# A minibinder against a winged helix DNA-binding protein

The surface covered by the binder belonged to a winged helix DNA-binding protein from Actinomycetota. One part of it, formed near the start of the target chain, was rich in leucine and valine. The other consisted of a polar, charged loop leading into a helix that began with serine and glycines. The binder was a three-helix miniprotein of 73 residues.

Target sequence: MGPLDAPTRDWAAELGLPADVGILARLVRLQLLLQRVLDDIAGTAGVSAADYLVLAVVRRSPDQRATPGRICEILDRTSGGMSLALDRLEKAGWLRRSADPDDRRRVVVELTPEGLAVATRVNADLHAWEESLGLSDAQQRTTARVVDQLLAAFESTAAGPAPA

Starting binder sequence: PAFSPEDREAVKRRLLDAYRFFSSRDDEISQFFADQIARDIAAIEAGGADDEEMERIEEFAKQARLFALLKDA

Folding the sequences together gives this model.
Amino acid sequence: MGPLDAPTRDWAAELGLPADVGILARLVRLQLLLQRVLDDIAGTAGVSAADYLVLAVVRRSPDQRATPGRICEILDRTSGGMSLALDRLEKAGWLRRSADPDDRRRVVVELTPEGLAVATRVNADLHAWEESLGLSDAQQRTTARVVDQLLAAFESTAAGPAPA
Amino acid sequence: PAFSPEDREAVKRRLLDAYRFFSSRDDEISQFFADQIARDIAAIEAGGADDEEMERIEEFAKQARLFALLKDA
């Protein structure tokens, strides 16, 4: 029984939401399943999923440096929530703040060696889970193309109001 | 406080979007979520949610909104 099959509540089924209709329903269902995987795997490394995502964004950023504003944009988080996460991660010794070389009044975020190790370990475990899905190389390439098309379509469209 | 008034308003807007979805349903699970959302909105409006509580509320609001989008698909 994998992490997605663990005895957890399937909120979509309990709310009577359809399992098979439309691409939006499939994407939301995938997001819910992925969130559980992320929570489980990050938790084994002693980090919350939300805090791991901050480390992951910095790790993947150019030169492994990012401004807090850029991290907020990528993760769709308020500046207040980001400040709390950065404080927690800095206190844990996993990241540090330093002056932006192009504007000494601005702050950039970098991983410490310990933070890089945590982010790399969680990332490796996520990749191992992805490989456990059993997709062939051709299936992975096709899936990546379709997901990229969806991302481009969603990013070109302004979000509408929440449904009534 | 780390959450500015603008941050608090953004979180409240996300909660209101989810509230419209859950409050329109009669099942026990939807009513449970609607009740929790209403309490969180009231705490924000009264100024009683500290930074730690605001962070929990922000994450809760993101997940609740995703559930609301699923029903209209």
């Amino acid at each position: 029984m994998g992490p997605l099959d663990a005895p957890t509540r399937d909120w979509a089924a309990e709310l009577g939401l359809p399992a098979d209709v439309g691409i939006l329903a499939r994407l939301v269902r995938l997001q819910l399943l992925l969130q559980r995987v992320l929570d489980d795997i990050a938790g084994t490394a002693g980090v919350s999923a939300a805090d791991y995502l901050v480390l992951a964004v910095v790790r993947r950023s150019p030169d492994q440096r990012a401004t807090p504003g850029r991290i907020c944009e990528i993760l769709d988080r308020t500046s207040g929530g980001m400040s709390l996460a950065l404080d927690r991660l800095e206190k844990a010794g996993w990241l540090r703040r330093s002056a932006d070389p192009d504007d000494r009044r601005r702050v950039v975020v970098e991983l410490t060696p310990e933070g890089l190790a945590v982010a790399t370990r969680v990332n490796a475990d996520l990749h191992a889970w992805e490989e456990s899905l059993g997709l062939s190389d051709a299936q992975q390439r096709t899936t990546a193309r379709v997901v990229d098309q969806l991302l481009a379509a969603f990013e070109s469209t302004a979000a509408g109001p929440a449904p009534a | 406080p780390a959450f500015s008034p603008e941050d608090r308003e953004a979180v409240k807007r996300r909660l209101l979007d989810a509230y419209r979805f859950f409050s329109s349903r009669d099942d026990e699970i939807s009513q449970f979520f609607a009740d929790q959302i209403a309490r969180d909105i009231a705490a924000i409006e009264a100024g009683g949610a500290d930074d730690e509580e605001m962070e929990r509320i922000e994450e809760f609001a993101k997940q609740a909104r995703l559930f609301a989008l699923l029903k209209d698909a």

All structures and outcomes described here were computed, with each verdict resting on a predicted interface rather than a laboratory measurement. At each step, a script made substitutions in the parent, meaning the best design up to that point, and the variant was compared with that parent.

## Step 1: A2T+D51A

The predicted affinity of A2T+D51A for the target appeared lower than the parent's. In the binder's opening loop, A2 had rested against target G80 and L84, while D51 in helix 3 also leaned on that leucine. The variant could not be placed reliably on the target. Threonine may have crowded a close fit, or alanine may have given up useful packing, but the two effects could not be separated. Neither substitution was kept.

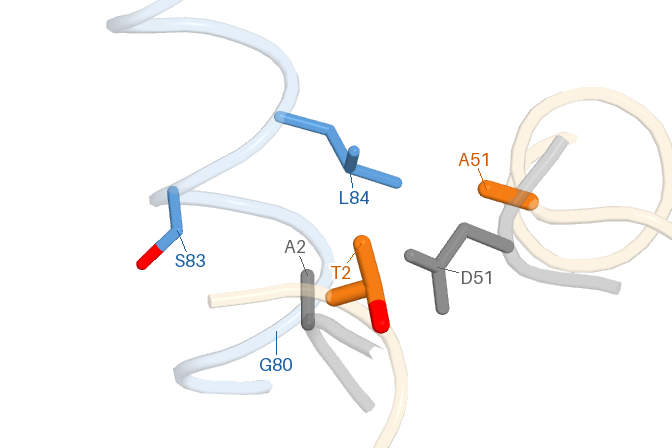
A2T+D51A beside target G80, S83 and L84, with old side chains in gray, new ones in orange and target residues in blue. Here and below, any dashes link polar atoms that lie close in one sampled model; only those that persist from model to model count as bonds in the text.

## Step 2: D51K

For D51K, modelled binding deteriorated, and the parent was retained. The aspartate had lain against target L84, whereas the lysine variant had no well-defined binding position. Target R88 sat one helical turn from L84, so a positive side chain may have been unwelcome in this neighbourhood.

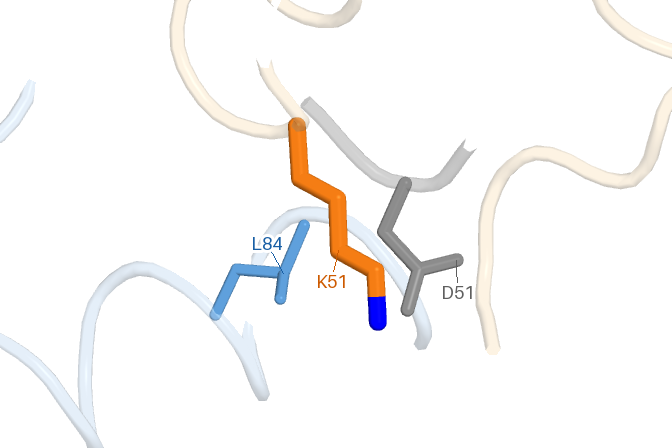
D51K beside target L84.

## Step 3: D27E+L70Q

Relative to the parent, D27E+L70Q was predicted to bind worse. Binder D27, in a loop, had lacked a consistent partner, but L70 in helix 3 had nestled among target L17, A25 and V28. No dependable complex emerged for the variant. A polar amide would suit that nonpolar patch poorly, although the accompanying loop substitution left the cause open. Both were discarded.

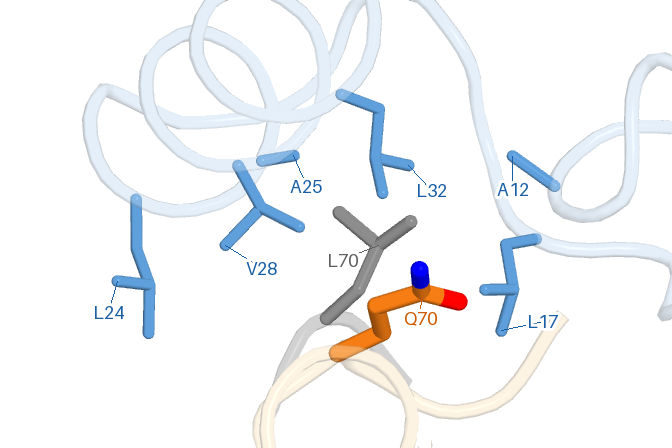
L70Q overlaid on the parent's pose, near target L17, L24, A25 and V28.

## Step 4: D7K

When D7K was put into the binder, computed affinity fell. D7, in helix 1, had touched target T78 and formed hydrogen bonds with target S79 and the backbone of G80. A carboxylate suits the start of a helix, where backbone NH groups lack partners, and lysine cannot accept their hydrogen bonds. That mismatch plausibly explained why the variant's placement became uncertain. The aspartate stayed.

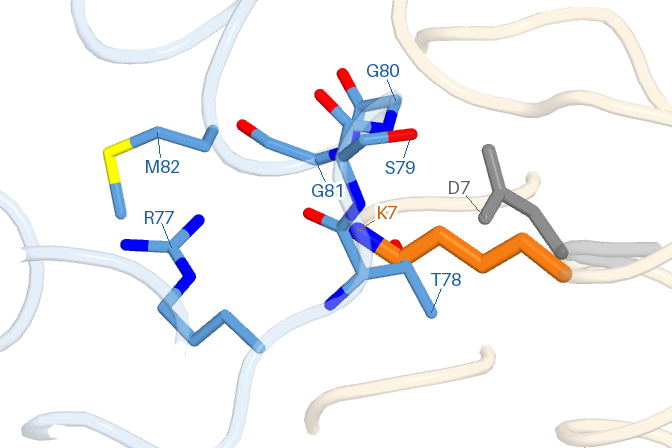
D7K superimposed on the parent's pose, beside target T78, S79 and G80.

## Step 5: Q63H+L66P

Q63H+L66P was expected to weaken the complex. Both positions lay in binder helix 3, where Q63 had grazed target Q31 and L66 had packed against it. The variant's own contacts could not be established. Proline lacks the backbone NH that a helix relies on and may have distorted this one, though a contribution from histidine could not be excluded. The starting design remained the parent.

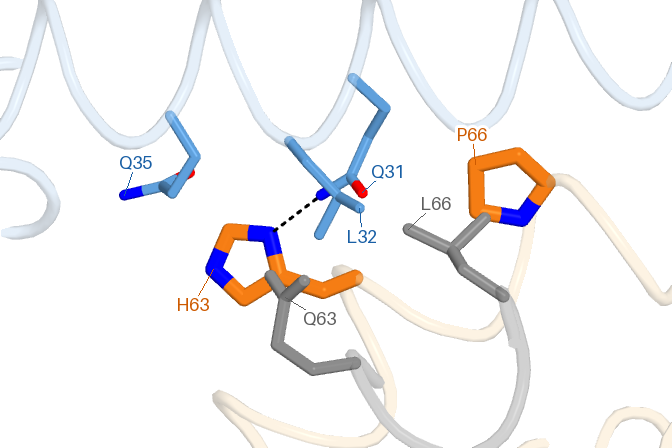
Q63H+L66P beside target Q31, L32 and Q35.

## Step 6: R14K+I29A

Compared with the parent, R14K+I29A seemed to have higher affinity in the prediction. In binder helix 1, lysine preserved the salt bridge that R14 had made with target D76. In helix 2, I29 had packed against target L15, whereas the smaller alanine only brushed target E14. Binder L66 also lost its contact with target Q31. These contacts did not explain the gain, and neither substitution could be credited alone. Both were carried into the new parent.

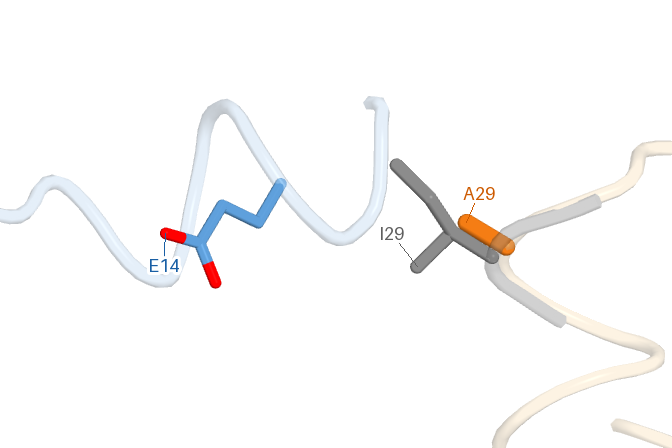
I29A near target E14, with the earlier binder overlaid on the new pose.

## Step 7: D7T

For D7T, predicted binding deteriorated sharply, and the substitution was dropped. The parent's aspartate had engaged target T78, S79 and G80, but the variant settled into no clear arrangement. Threonine can form hydrogen bonds, yet it is neutral and branched close to the backbone. Together with D7K, this suggested that the site called for aspartate's charge and geometry, with polarity alone being insufficient.

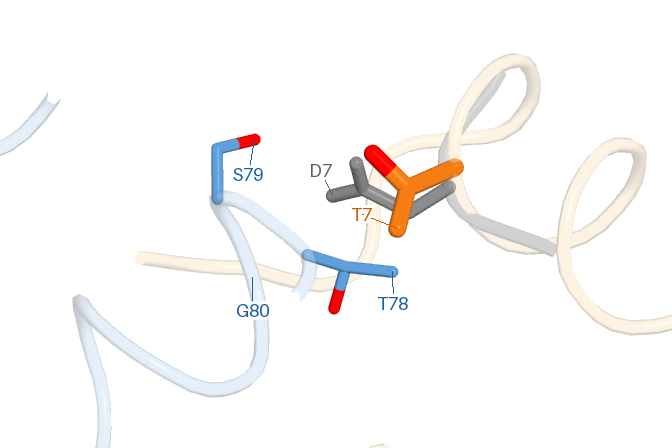
D7T laid onto the parent's pose, next to target T78, S79 and G80.

## Step 8: E55R+E58R

Relative to the parent, E55R+E58R was modelled as binding far worse. In binder helix 3, E55 had formed salt bridges with target R77 and R88 and rested on L84. E58 had hydrogen-bonded to both the side chain and backbone of target T78. The variant yielded no trustworthy structure of the complex, plausibly because its new arginines faced a surface already carrying arginines. Both glutamates were retained.

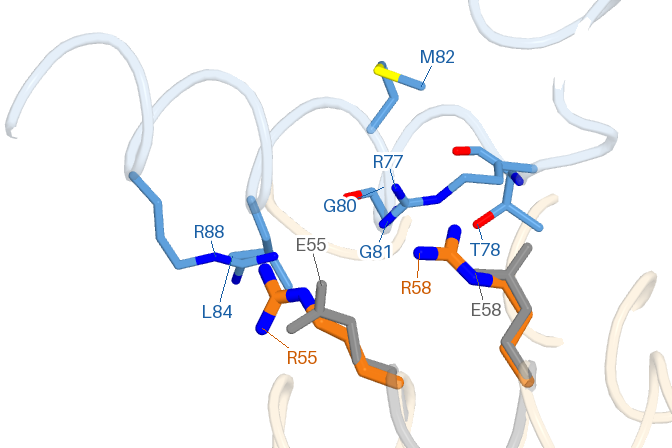
E55R+E58R overlaid on the parent's pose, near target R77, T78, L84 and R88.

## Step 9: D7K+K71H

With D7K+K71H in the binder, computed affinity fell steeply. Binder D7 had held the target segment from T78 to G80, while K71, in the closing loop, had touched target L17 and hydrogen-bonded to the backbone of target L15. The variant's position was unresolved. D7K had already been unfavorable alone in the earlier parent and probably contributed here, but the histidine's share remained unknown. Neither was carried forward.

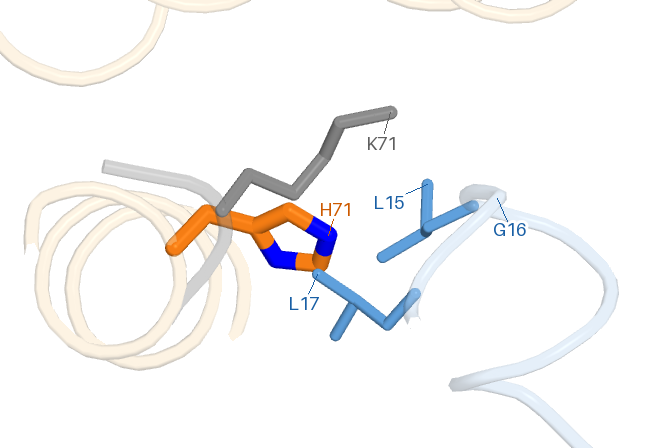
K71H superimposed on the parent's pose, beside target L15, G16 and L17.

## Step 10: E59L

E59L was expected to strengthen the complex. The glutamate, in binder helix 3, had made no lasting contact, whereas leucine packed against target A50 and R77. Arginine has a hydrocarbon stretch below its charged tip, and together with alanine's methyl group this probably offered leucine a small nonpolar seat.

Nearby, binder E58 gained packing and a salt bridge with target R77. Binder E55 came close to the like charge of target D51, a cost that was apparently outweighed. The variant became the parent.

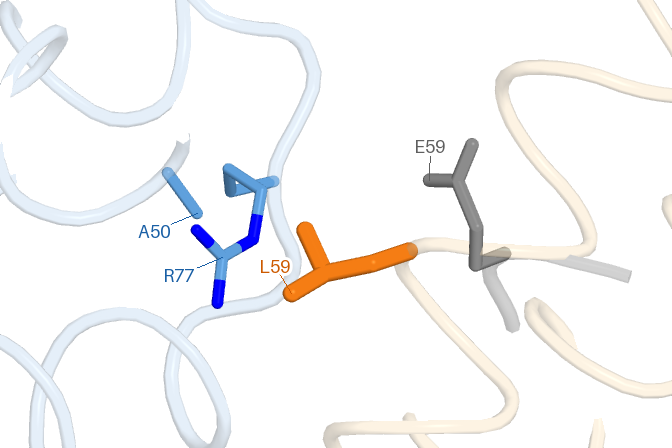
E59L beside target A50 and R77.

## Step 11: F3Y+K62Q

The predicted affinity of F3Y+K62Q appeared higher than the parent's. In the binder's opening loop, tyrosine covered target G80, G81 and L84 as phenylalanine had, the glycines leaving room for a flat ring. In helix 3, glutamine kept the hydrogen bonds that K62 had made to the backbone of target L75 and D76, though not its packing on D76.

Elsewhere, binder Q63 gained a hydrogen bond to target Q35, and binder F67 reached target L17. The benefit may therefore have come from a small adjustment across the interface, attributable to neither substitution alone. Both entered the parent.

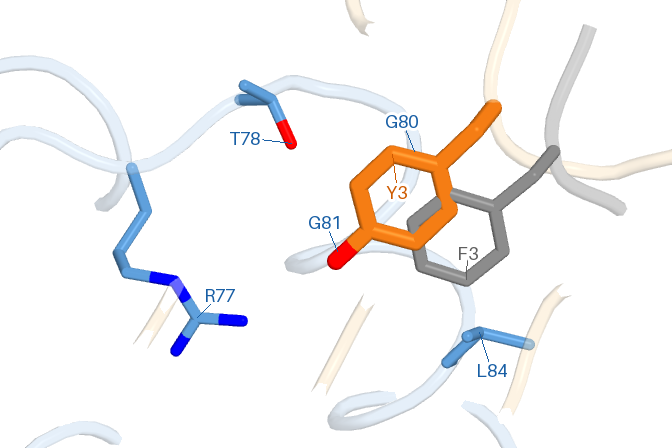
F3Y beside target G80, G81 and L84.

## Step 12: E55A+L70I

For E55A+L70I, modelled binding deteriorated greatly. Alanine at binder position 55 gave up the salt bridges to target R77 and R88 and scarcely reached L84. Farther along helix 3, isoleucine met target V28, whereas the parent's L70 had met target L24. Loss of the charge pairing was a plausible cause, even with the repulsion from target D51 relieved, but the altered packing could also have mattered. The parent stood.

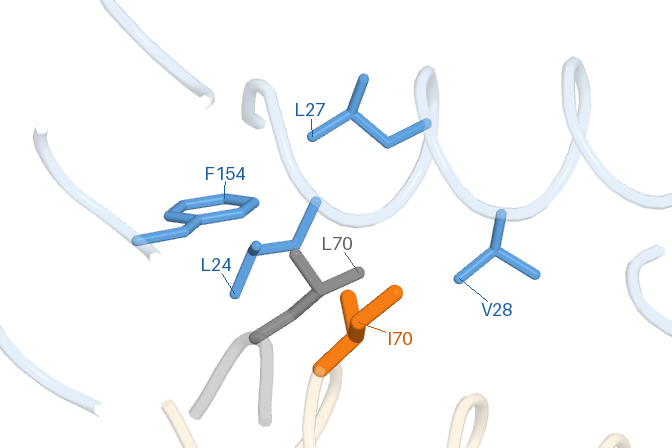
L70I among target L24, L27, V28 and F154.

## Step 13: K14R+K71V

Against the parent, K14R+K71V was predicted to bind worse. Arginine at binder position 14 reproduced lysine's salt bridge and backbone hydrogen bond with target D76. Binder K71 had no persistent contact in this parent, and its valine replacement packed against target L24. However, the binder shifted, pulling its F67 off target L17 and its L70 off target L24. The new contact may have been a poor exchange for those it displaced. The pair was set aside.

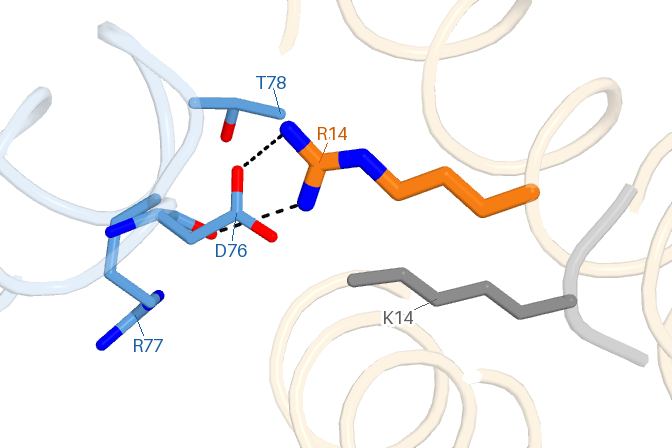
K14R beside target D76, R77 and T78.

## Step 14: K71V

When K71V alone was introduced, computed affinity fell. Valine only skimmed target L24, and the contacts of binder F67 with target L17 and binder L70 with target L24 again disappeared. Those losses therefore did not require K14R. Although the lysine had no regular partner, replacing it with a branched nonpolar residue apparently disturbed the seating of the adjoining helix. K71 was kept.

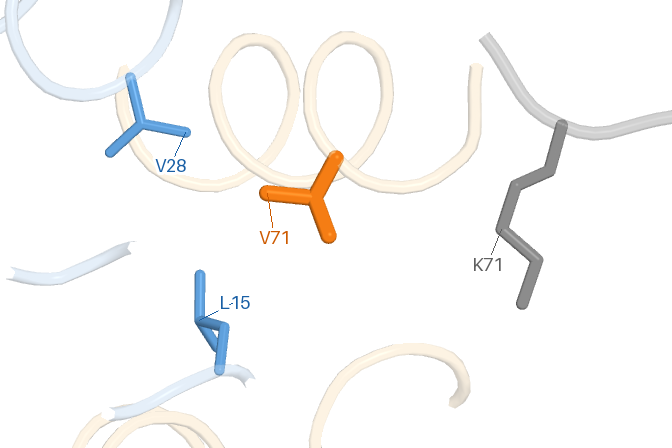
K71V near target L15 and V28, with the parent overlaid on the variant's pose.

## Step 15: F33Y

F33Y was expected to leave the strength of the complex about the same. In binder helix 2, phenylalanine had lain against target W11, while tyrosine lay against target L15. One nonpolar contact seemed to compensate for the other, with no evident benefit from the hydroxyl group. The parent kept F33.

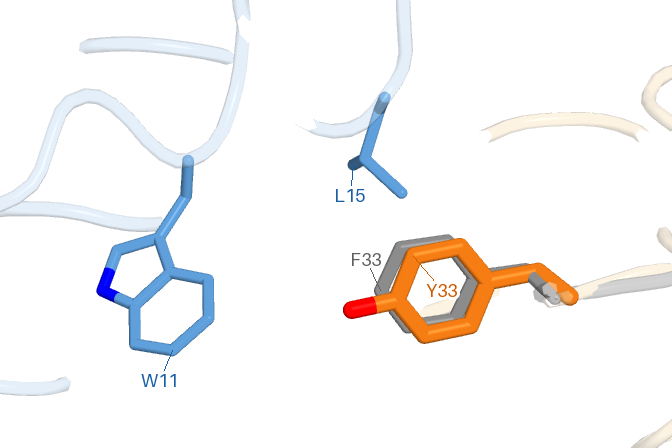
F33Y beside target W11 and L15.

## Step 16: Y3T+Q63N

Compared with the parent, Y3T+Q63N seemed to have far lower predicted affinity. Binder Y3 had covered target G80, G81 and L84, and binder Q63 had hydrogen-bonded to target Q35. No convincing binding arrangement was found for the variant. Threonine lacks the ring's broad face and asparagine has less reach than glutamine, so either or both could have been responsible. Neither was adopted.

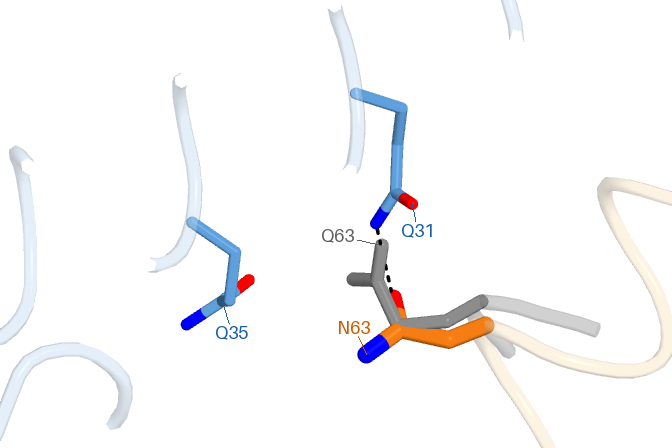
Q63N beside target Q31 and Q35.

## Step 17: E58K

For E58K, computed binding deteriorated severely. Binder E58 had packed against target R77 and T78, forming a salt bridge with the arginine and hydrogen bonds with the threonine's side chain and backbone. With lysine there, the binder could no longer be positioned with any certainty. The likely reason was that a hydrogen-bond acceptor had been removed and a positive charge placed beside target R77. The glutamate remained.

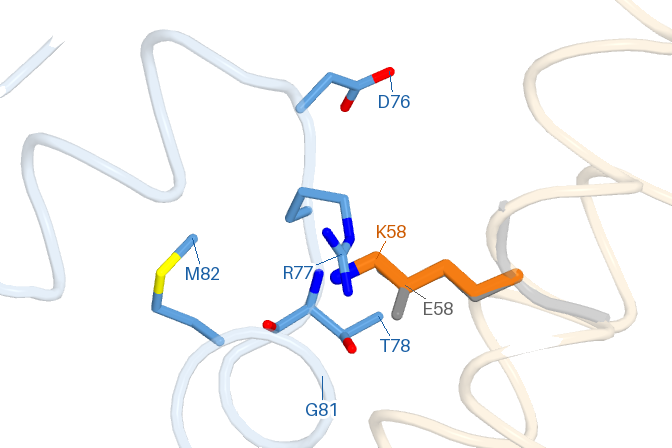
E58K laid onto the parent's pose, near target D76, R77 and T78.

## The resulting design

The best design was the one formed in step 11, carrying F3Y+R14K+I29A+E59L+K62Q. It was predicted to bind far better than the starting design, and its interface was modelled with confidence.

Final binder sequence: PAYSPEDREAVKRKLLDAYRFFSSRDDEASQFFADQIARDIAAIEAGGADDEEMERIELFAQQARLFALLKDA

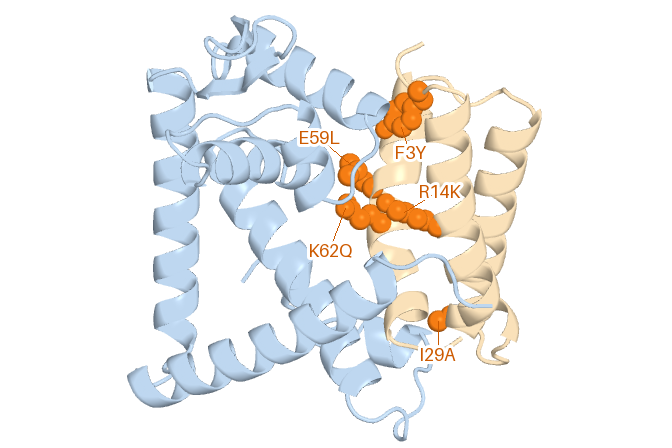
The whole final complex, with the target in pale blue, the binder in pale orange and side chains that differ from the start as orange spheres.

## What the predictions favored

Around the target's polar loop and the helix after it, the predictions favored acidic binder side chains: D7 at target S79 and G80, E58 at target R77 and T78, and E55 between target R77 and R88. Single substitutions supported D7 and E58 directly, whereas E55 was changed only in pairs. The best design also offered a basic residue at position 14 to target D76 and hydrogen-bonding glutamines at positions 62 and 63.

The favored packing came from an aromatic ring at binder position 3 over the target's glycines, leucine at 59 against target A50 and R77, and F67 and L70 on the patch formed by target L15, L17, L24 and V28. Binder position 33 accepted either phenylalanine or tyrosine.

The predictions argued against lysine at binder positions 7, 51 and 58, threonine at 7, and valine at 71. On the weaker evidence of paired substitutions, they also discouraged removing the ring at 3 or the acid at 55, putting proline at 66, and making position 70 polar.